Mutating a minibinder against FlhC

Target, the flagellar transcriptional regulator FlhC: MIGKKVLDEIYEINIAMELIVLGARMQVLESETSVSRRRLVRLYKEIRGCPPPKGMLPFSEDWFMCWEQNIHSSLFYNIYLCLQKTENERPITTLMQAYRLYLEQCYPHSSETPVLGLTRAWTLLRFIGCGMISRKSCMLCAGGFVMVTEFIKEPFTCSLCCPPSRALKKFSATSGSS

Starting binder, 68 residues: MEELKKKVRDFLKSQGVSEEDQKELVPYVMQMILFHRVIKGYPPSAKIHIPLYFESKGVITVLVRLEN

A model of the two together, with the target as the first chain:
């Protein structure tokens, strides 16, 4: 407490509150803010109405390689890169802005659970930072897609330009399903 | 695919986007269009709001028709 300005504490608490609203797990909150664990748990309960979930974060890069998950993750990361170039912000602030824009693009009228959660987006950036995941451009549309670095092959054609047959079945069946 | 890329390029030019900025924005806009058509299943007649991220201007939102 002593030696820390009140405005700095309020700033950190505001970041923590925004992250909780966006669905961050405790590991994100503890990693990205200087707010004490005790206060983070209290904030979480006040905002979400329940205790923070327990358990380990998923650490597998394979999740990001599944068709729909890959596309959502790639959209998010491309937004993140654009904001990073145009703004000089703390990385967690840029992440939150990119994630809000991802939600606006992918879920503008829906309360659906997003395919890419905030904690997954945070984990993606960590995998990219350590080189486990890289971004590659599609040879057809030039769009960037995240891929496990050791599995990258050239030339690359993305699953938006060439959707898998499972995606075609999904579109055919969506109106008849309930 | 090249036809859609040309339409996106022409649209961005009509919005006053420089050729330099187009290098990054064309793939981004194409990806957003393809996402909404392929994943969300929106019809070609639908319009979507796409935020454009410029180094010089920050973020502006444009309305894009999926066929255009």
């Amino acid at each position: 407490m002593i030696g820390k300005k009140v405005l700095d504490e309020i700033y950190e608490i505001n970041i923590a509150m925004e992250l909780i609203v966006l669905g961050a797990r405790m590991q994100v909150l503890e990693s990205e803010t200087s707010v004490s664990r005790r206060r983070l748990v209290r904030l979480y309960k006040e905002i979400r109405g329940c205790p923070p979930p327990k358990g380990m974060l998923p650490f597998s890069e394979d999740w990001f390689m599944c068709w729909e998950q890959n596309i959502h993750s790639s959209l998010f990361y491309n937004i993140y890169l654009c904001l990073q170039k145009t703004e000089n912000e703390r990385p967690i602030t840029t992440l939150m802005q990119a994630y809000r824009l991802y939600l606006e693009q992918c879920y503008p009228h829906s309360s659906e659970t997003p395919v890419l959660g905030l904690t997954r987006a945070w984990t993606l950036l960590r995998f990219i930072g350590c080189g486990m995941i890289s971004r590659k451009s599609c040879m057809l549309c030039a769009g960037g897609f995240v891929m496990v670095t050791e599995f990258i092959k050239e030339p690359f054609t993305c699953s938006l330009c060439c959707p898998p047959s499972r995606a075609l079945k999904k579109f055919s069946a969506t109106s008849g399903s309930s | 695919m090249e036809e859609l890329k040309k339409k996106v390029r022409d649209f961005l030019k009509s919005q006053g986007v420089s050729e330099e900025d187009q290098k990054e924005l064309v793939p981004y806009v194409m990806q957003m269009i393809l996402f909404h058509r392929v994943i969300k299943g929106y019809p070609p007649s639908a319009k979507i709001h796409i935020p454009l991220y410029f180094e010089s201007k920050g973020v502006i939102t444009v309305l894009v028709r999926l066929e255009n």

The site on FlhC combines helical residues, including W67, L75, N78, C82, L101 and Q105, with the loop and strand stretch from M139 to F145 and a loop around L160. The binder meets it mainly through helix 2 and strand 1. Below, residues numbered 67 or higher are the target's, and lower numbers are the binder's.

All structures and effects come from comparing computed models, and none was measured. Each mutant is built on and compared with the baseline, the best design so far.

What does E2D/E24I do to the starting design?

Result: The mutant scores level with the baseline and is not kept. Position 2 makes no lasting contact either way. In helix 2, isoleucine gives up the salt bridge from E24 to target K85 and only grazes C82 and K85, which suggests that this bridge is dispensable.

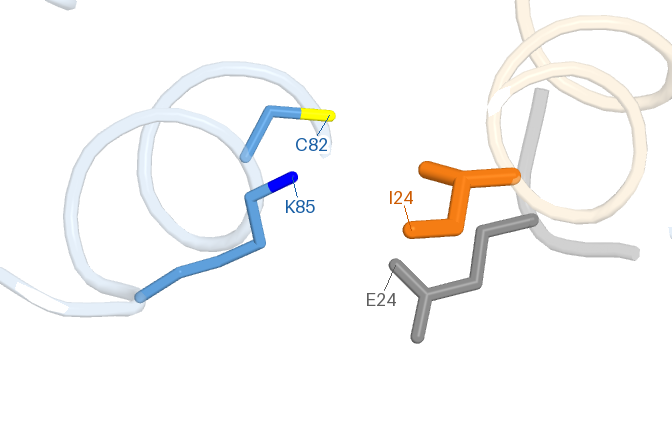
E24I beside target C82 and K85, with the old side chain gray, the new one orange and target residues blue. Only one of the repeated predictions is pictured each time, with dashes for its possible hydrogen bonds; some don't hold up in repeat predictions, and the text doesn't count them.

How does F35H/K40E, in helix 2, compare?

Result: It is predicted to be severely damaging. In the baseline, F35 lies against target I71, H72, L75 and C106, and K40 hydrogen-bonds to the C106 backbone. The mutant cannot be placed reliably on the target. Polar histidine may suit that largely hydrophobic patch poorly, but the charge reversal could also be responsible.

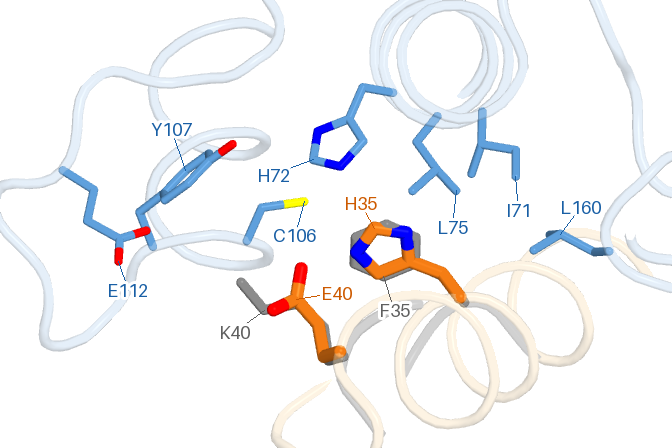
F35H/K40E with target I71, H72, L75 and C106.

What is the effect of P27D/E55A?

Result: The pair is predicted to be tolerated, without a gain, so the baseline stays. Aspartate in helix 2 has less contact with target A142 than proline does. Alanine at loop position 55 still meets T86, so that contact apparently needs no carboxylate.

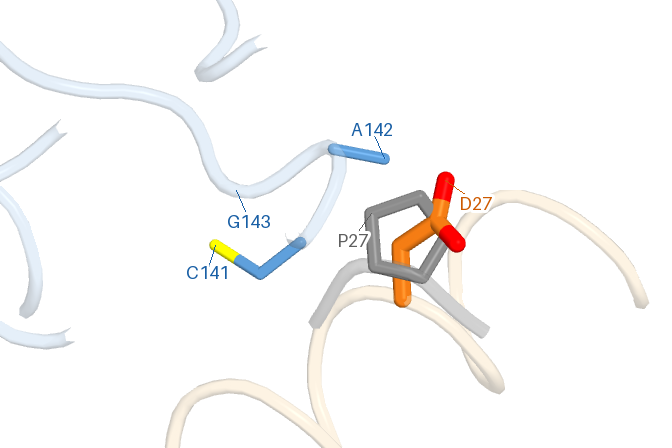
P27D near target C141, A142 and G143.

How does H49E/E55K fare?

Result: This mutant is superior by the score and becomes the baseline. Position 49, in strand 1, keeps its hydrogen bond to target Q105, made through the backbone, while K55 only brushes T86. Elsewhere, binder K5 gains contact with C141 and Q31 with F145, and M30 loses C141. The mutated residues' own contacts do not explain the gain.

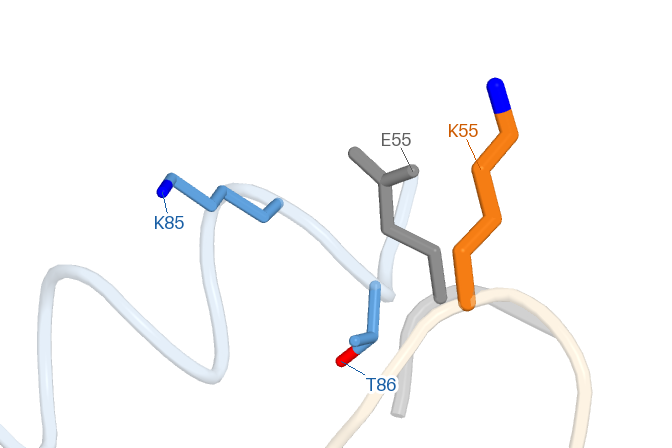
E55K beside target K85 and T86.

What happens with P27D/L34M?

Result: It scores below the baseline and is dropped. D27 still touches target A142. In helix 2, L34 rests on C141 and L160, whereas methionine meets L160 and C161, and binder K5 loses its hold on L140 and C141. Since P27D was tolerated in another pairing, suspicion falls on methionine, which may fit here less snugly than branched leucine.

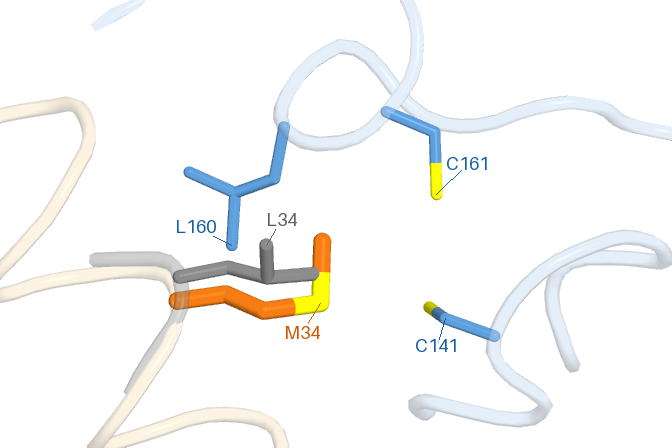
L34M among target C141, L160 and C161.

Where does Q31T/H36F, in helix 2, rank?

Result: It is predicted to stabilize the complex, and both mutations are carried forward. Threonine does what glutamine did, touching target L75 and F145 and hydrogen-bonding to N78 and the G144 backbone. Its shorter side chain may do so with less loss of freedom. F36, like histidine, only skims Q105, and binder E24 switches its salt bridge from K85 to R135. Neither mutation can be credited alone.

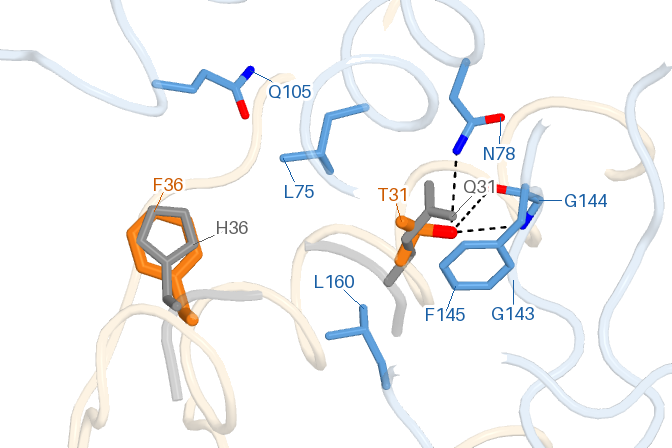
Q31T/H36F with target L75, N78, Q105, G144 and F145.

What follows from F35Y/I39V?

Result: The mutant scores above the baseline and replaces it. Tyrosine keeps the contacts with target H72, L75 and C106 and regains I71, which F35 had lost. Unlike histidine, it retains a six-membered aromatic ring, which may be what this patch favors. One turn along the helix, the smaller valine stays on W67 and exchanges L160 for I71.

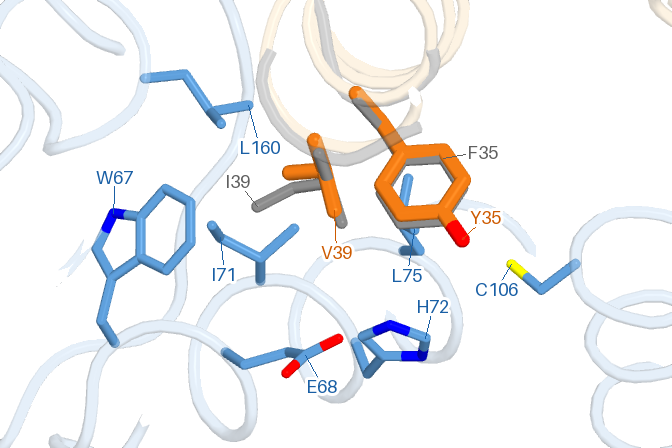
F35Y/I39V with target W67, I71, H72, L75, C106 and L160.

What about M32F/Y53M?

Result: The score is essentially unchanged, and the baseline stands. Phenylalanine in helix 2 meets target L75 and Q105 just as methionine does. In strand 1, M53 covers the same I79, C82, L83 and L101 as tyrosine. Both places seem to accept either an aromatic ring or a flexible nonpolar chain.

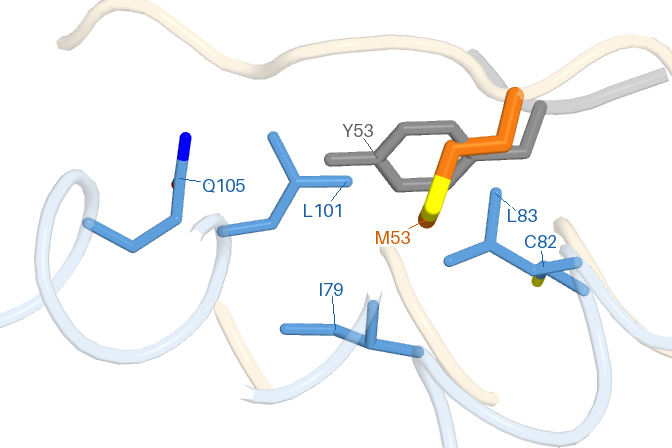
Y53M against target I79, C82, L83 and L101.

How does M1Y/K55H perform?

Result: It is far inferior by the score. Tyrosine at the binder's N-terminus extends methionine's contact with target C141 to L140 and C161, while H55 loses lysine's light contacts with L81, C82 and Q84. These changes do not readily explain so large a drop, and they show that touching more residues need not help.

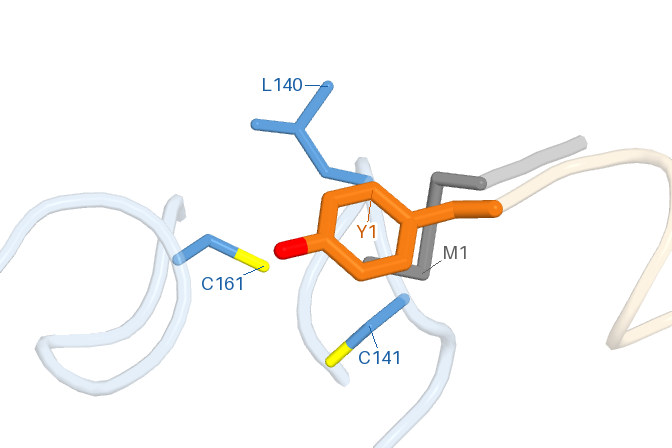
M1Y beside target L140, C141 and C161.

What does K47E/Y53P/K55Q bring?

Result: The triple mutant is predicted to be advantageous and is adopted. Position 47 in strand 1 stays clear of the target. P53 keeps target C82 and L83 but gives up I79 and L101, and binder P51 takes up L101. Q55 now lies against Q84, hydrogen-bonds to its backbone and forms a backbone-to-backbone bond with C82. Rigid proline may position the chain for these bonds, though the mutations are not tested separately.

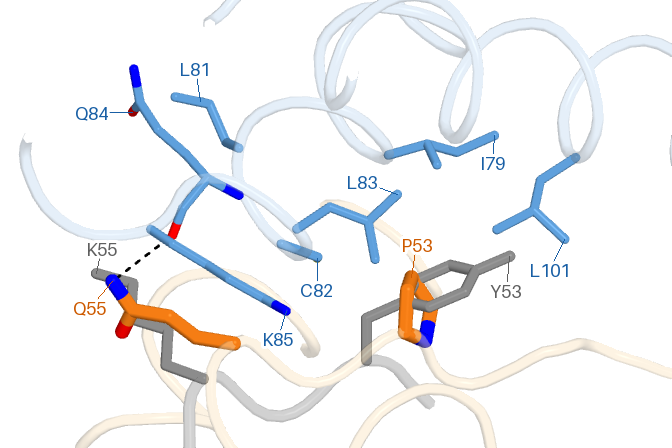
Y53P/K55Q with target C82, L83, Q84 and L101.

What is the outcome of P27R/P51K?

Result: It is predicted to destabilize the complex. P27 sits against target G143, while arginine hydrogen-bonds to S137 but brings its positive charge close to R135. In strand 1, K51 leaves L101 for E104 and a backbone hydrogen bond to Q105. Charge repulsion and lost nonpolar contact plausibly outweigh the new bonds.

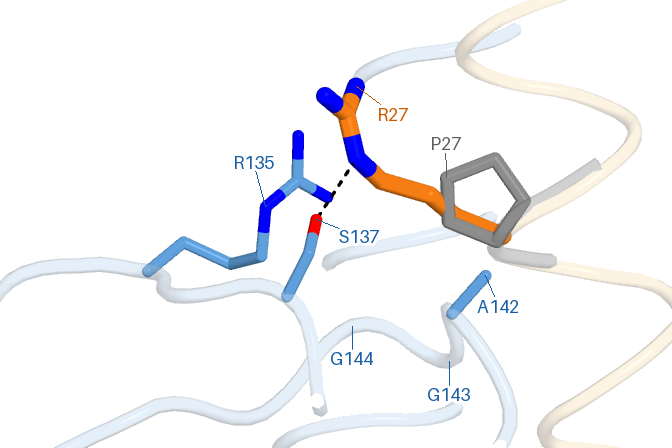
P27R near target R135, S137 and G143.

How does T31L/P51Y rank?

Result: The mutant is inferior by the score. Leucine keeps target L75 and F145 but has no polar group for the hydrogen bonds to N78 and G144. Y51, like K51, leaves L101 for E104 and Q105. Either loss could account for the decline.

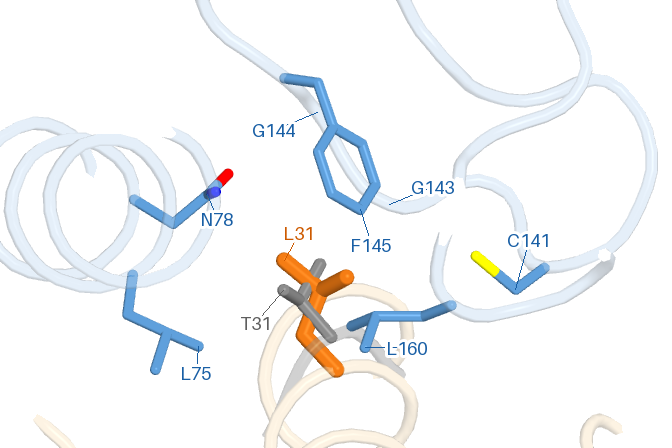
T31L among target L75, N78, G144 and F145.

What happens with M1Q/P27Y?

Result: It scores far below the baseline. Glutamine loses methionine's contact with target C141 and only grazes L140. Tyrosine shifts from G143 to R135 and S137, and binder K5 loses L140 and C141. The binder's hold on this target loop appears to be disturbed.

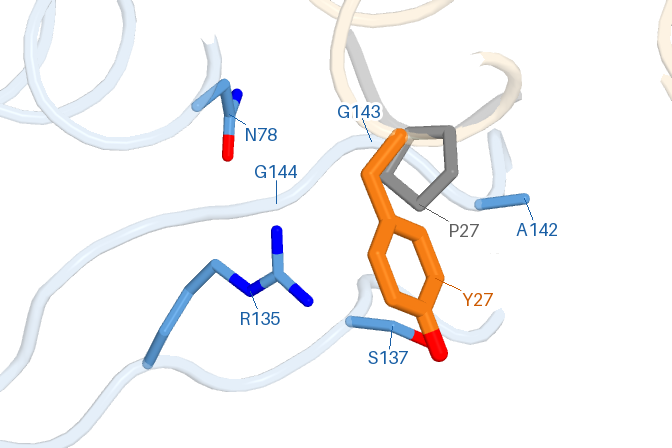
P27Y near target R135, S137 and G143.

What is the effect of T31I/I50N?

Result: The pair is predicted to be strongly damaging. Isoleucine is branched like threonine and still meets target L75 and F145, but without the hydroxyl both hydrogen bonds vanish, as with leucine. Position 50 only brushes Q105 either way, though polar asparagine might also unsettle the binder's strand.

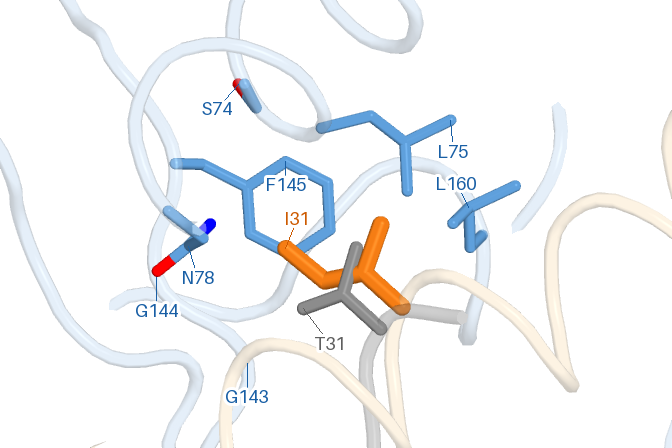
T31I among target L75, N78, G144 and F145.

How does T31Q/M32W/Q55E compare?

Result: It scores below the baseline. Glutamine keeps both hydrogen bonds at position 31, and bulky tryptophan adds target I79 and C106 to the contacts at 32. E55, however, loses the bonds to C82 and Q84, and binder E24 loses L81, C82 and R135. A looser fit around C82 is a plausible cause.

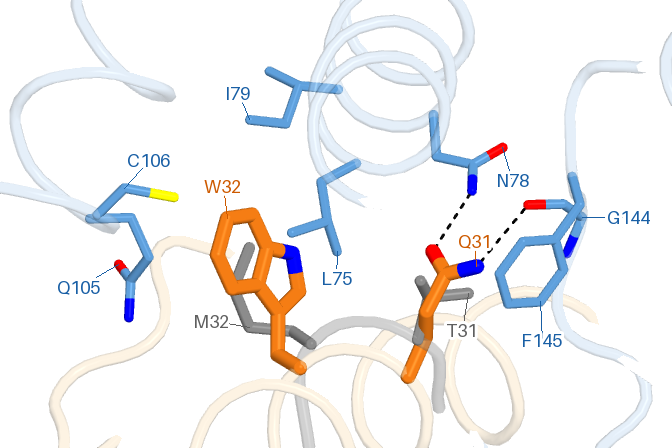
T31Q/M32W with target L75, N78, I79, Q105 and C106.

What does P27Y/F36L do?

Result: It is predicted to destabilize the complex, so the baseline stays. Leucine no longer reaches target Q105 as F36 does. Y27 again lies against R135 and S137, and binder K5 again loses L140 and C141. That repeated loss suggests that a large ring at 27 shifts the binder on this loop.

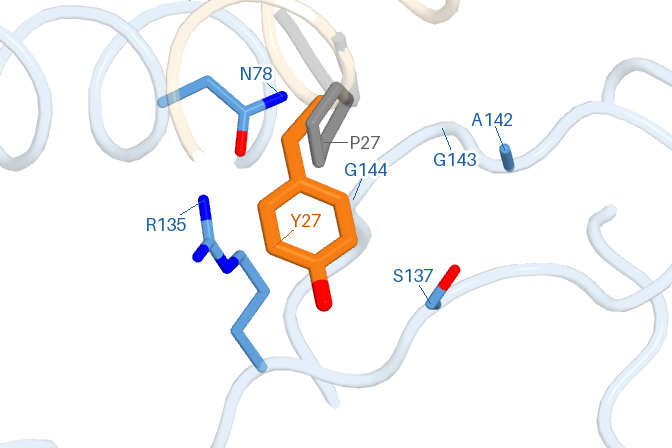
P27Y with target R135, S137 and G144.

The best design overall carries Q31T/F35Y/H36F/I39V/K47E/H49E/Y53P/E55Q relative to the start. It scores far above the starting design, and its interface is predicted with confidence.

Final binder: MEELKKKVRDFLKSQGVSEEDQKELVPYVMTMILYFRVVKGYPPSAEIEIPLPFQSKGVITVLVRLEN

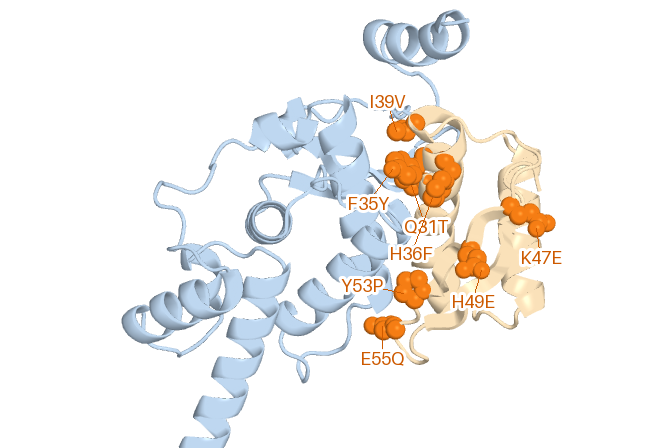
The final complex, with the target pale blue, the binder pale orange and side chains that differ from the start as orange spheres.

The predictions favor a mostly nonpolar face on binder helix 2: tyrosine or phenylalanine at 35 against target I71, H72, L75 and C106, leucine at 34 against C141 and L160, and valine or isoleucine at 39 against W67. Methionine or phenylalanine suits 32, and phenylalanine at 36 reaches Q105. Within this face, position 31 is best served by a polar side chain such as threonine that bonds to N78 and the G144 backbone.

At the edges, the models favor M1 and K5 on the target's C141 loop, a compact residue at 27, a backbone bond from 49 to Q105, prolines at 51 and 53 against L101 and C82/L83, and glutamine at 55 bonding to the target backbone. They argue against nonpolar residues at 31, large residues at 27, replacing M1 or P51, and combining histidine at 35 with glutamate at 40. Because every mutant combines mutations, these single-position preferences remain inferences.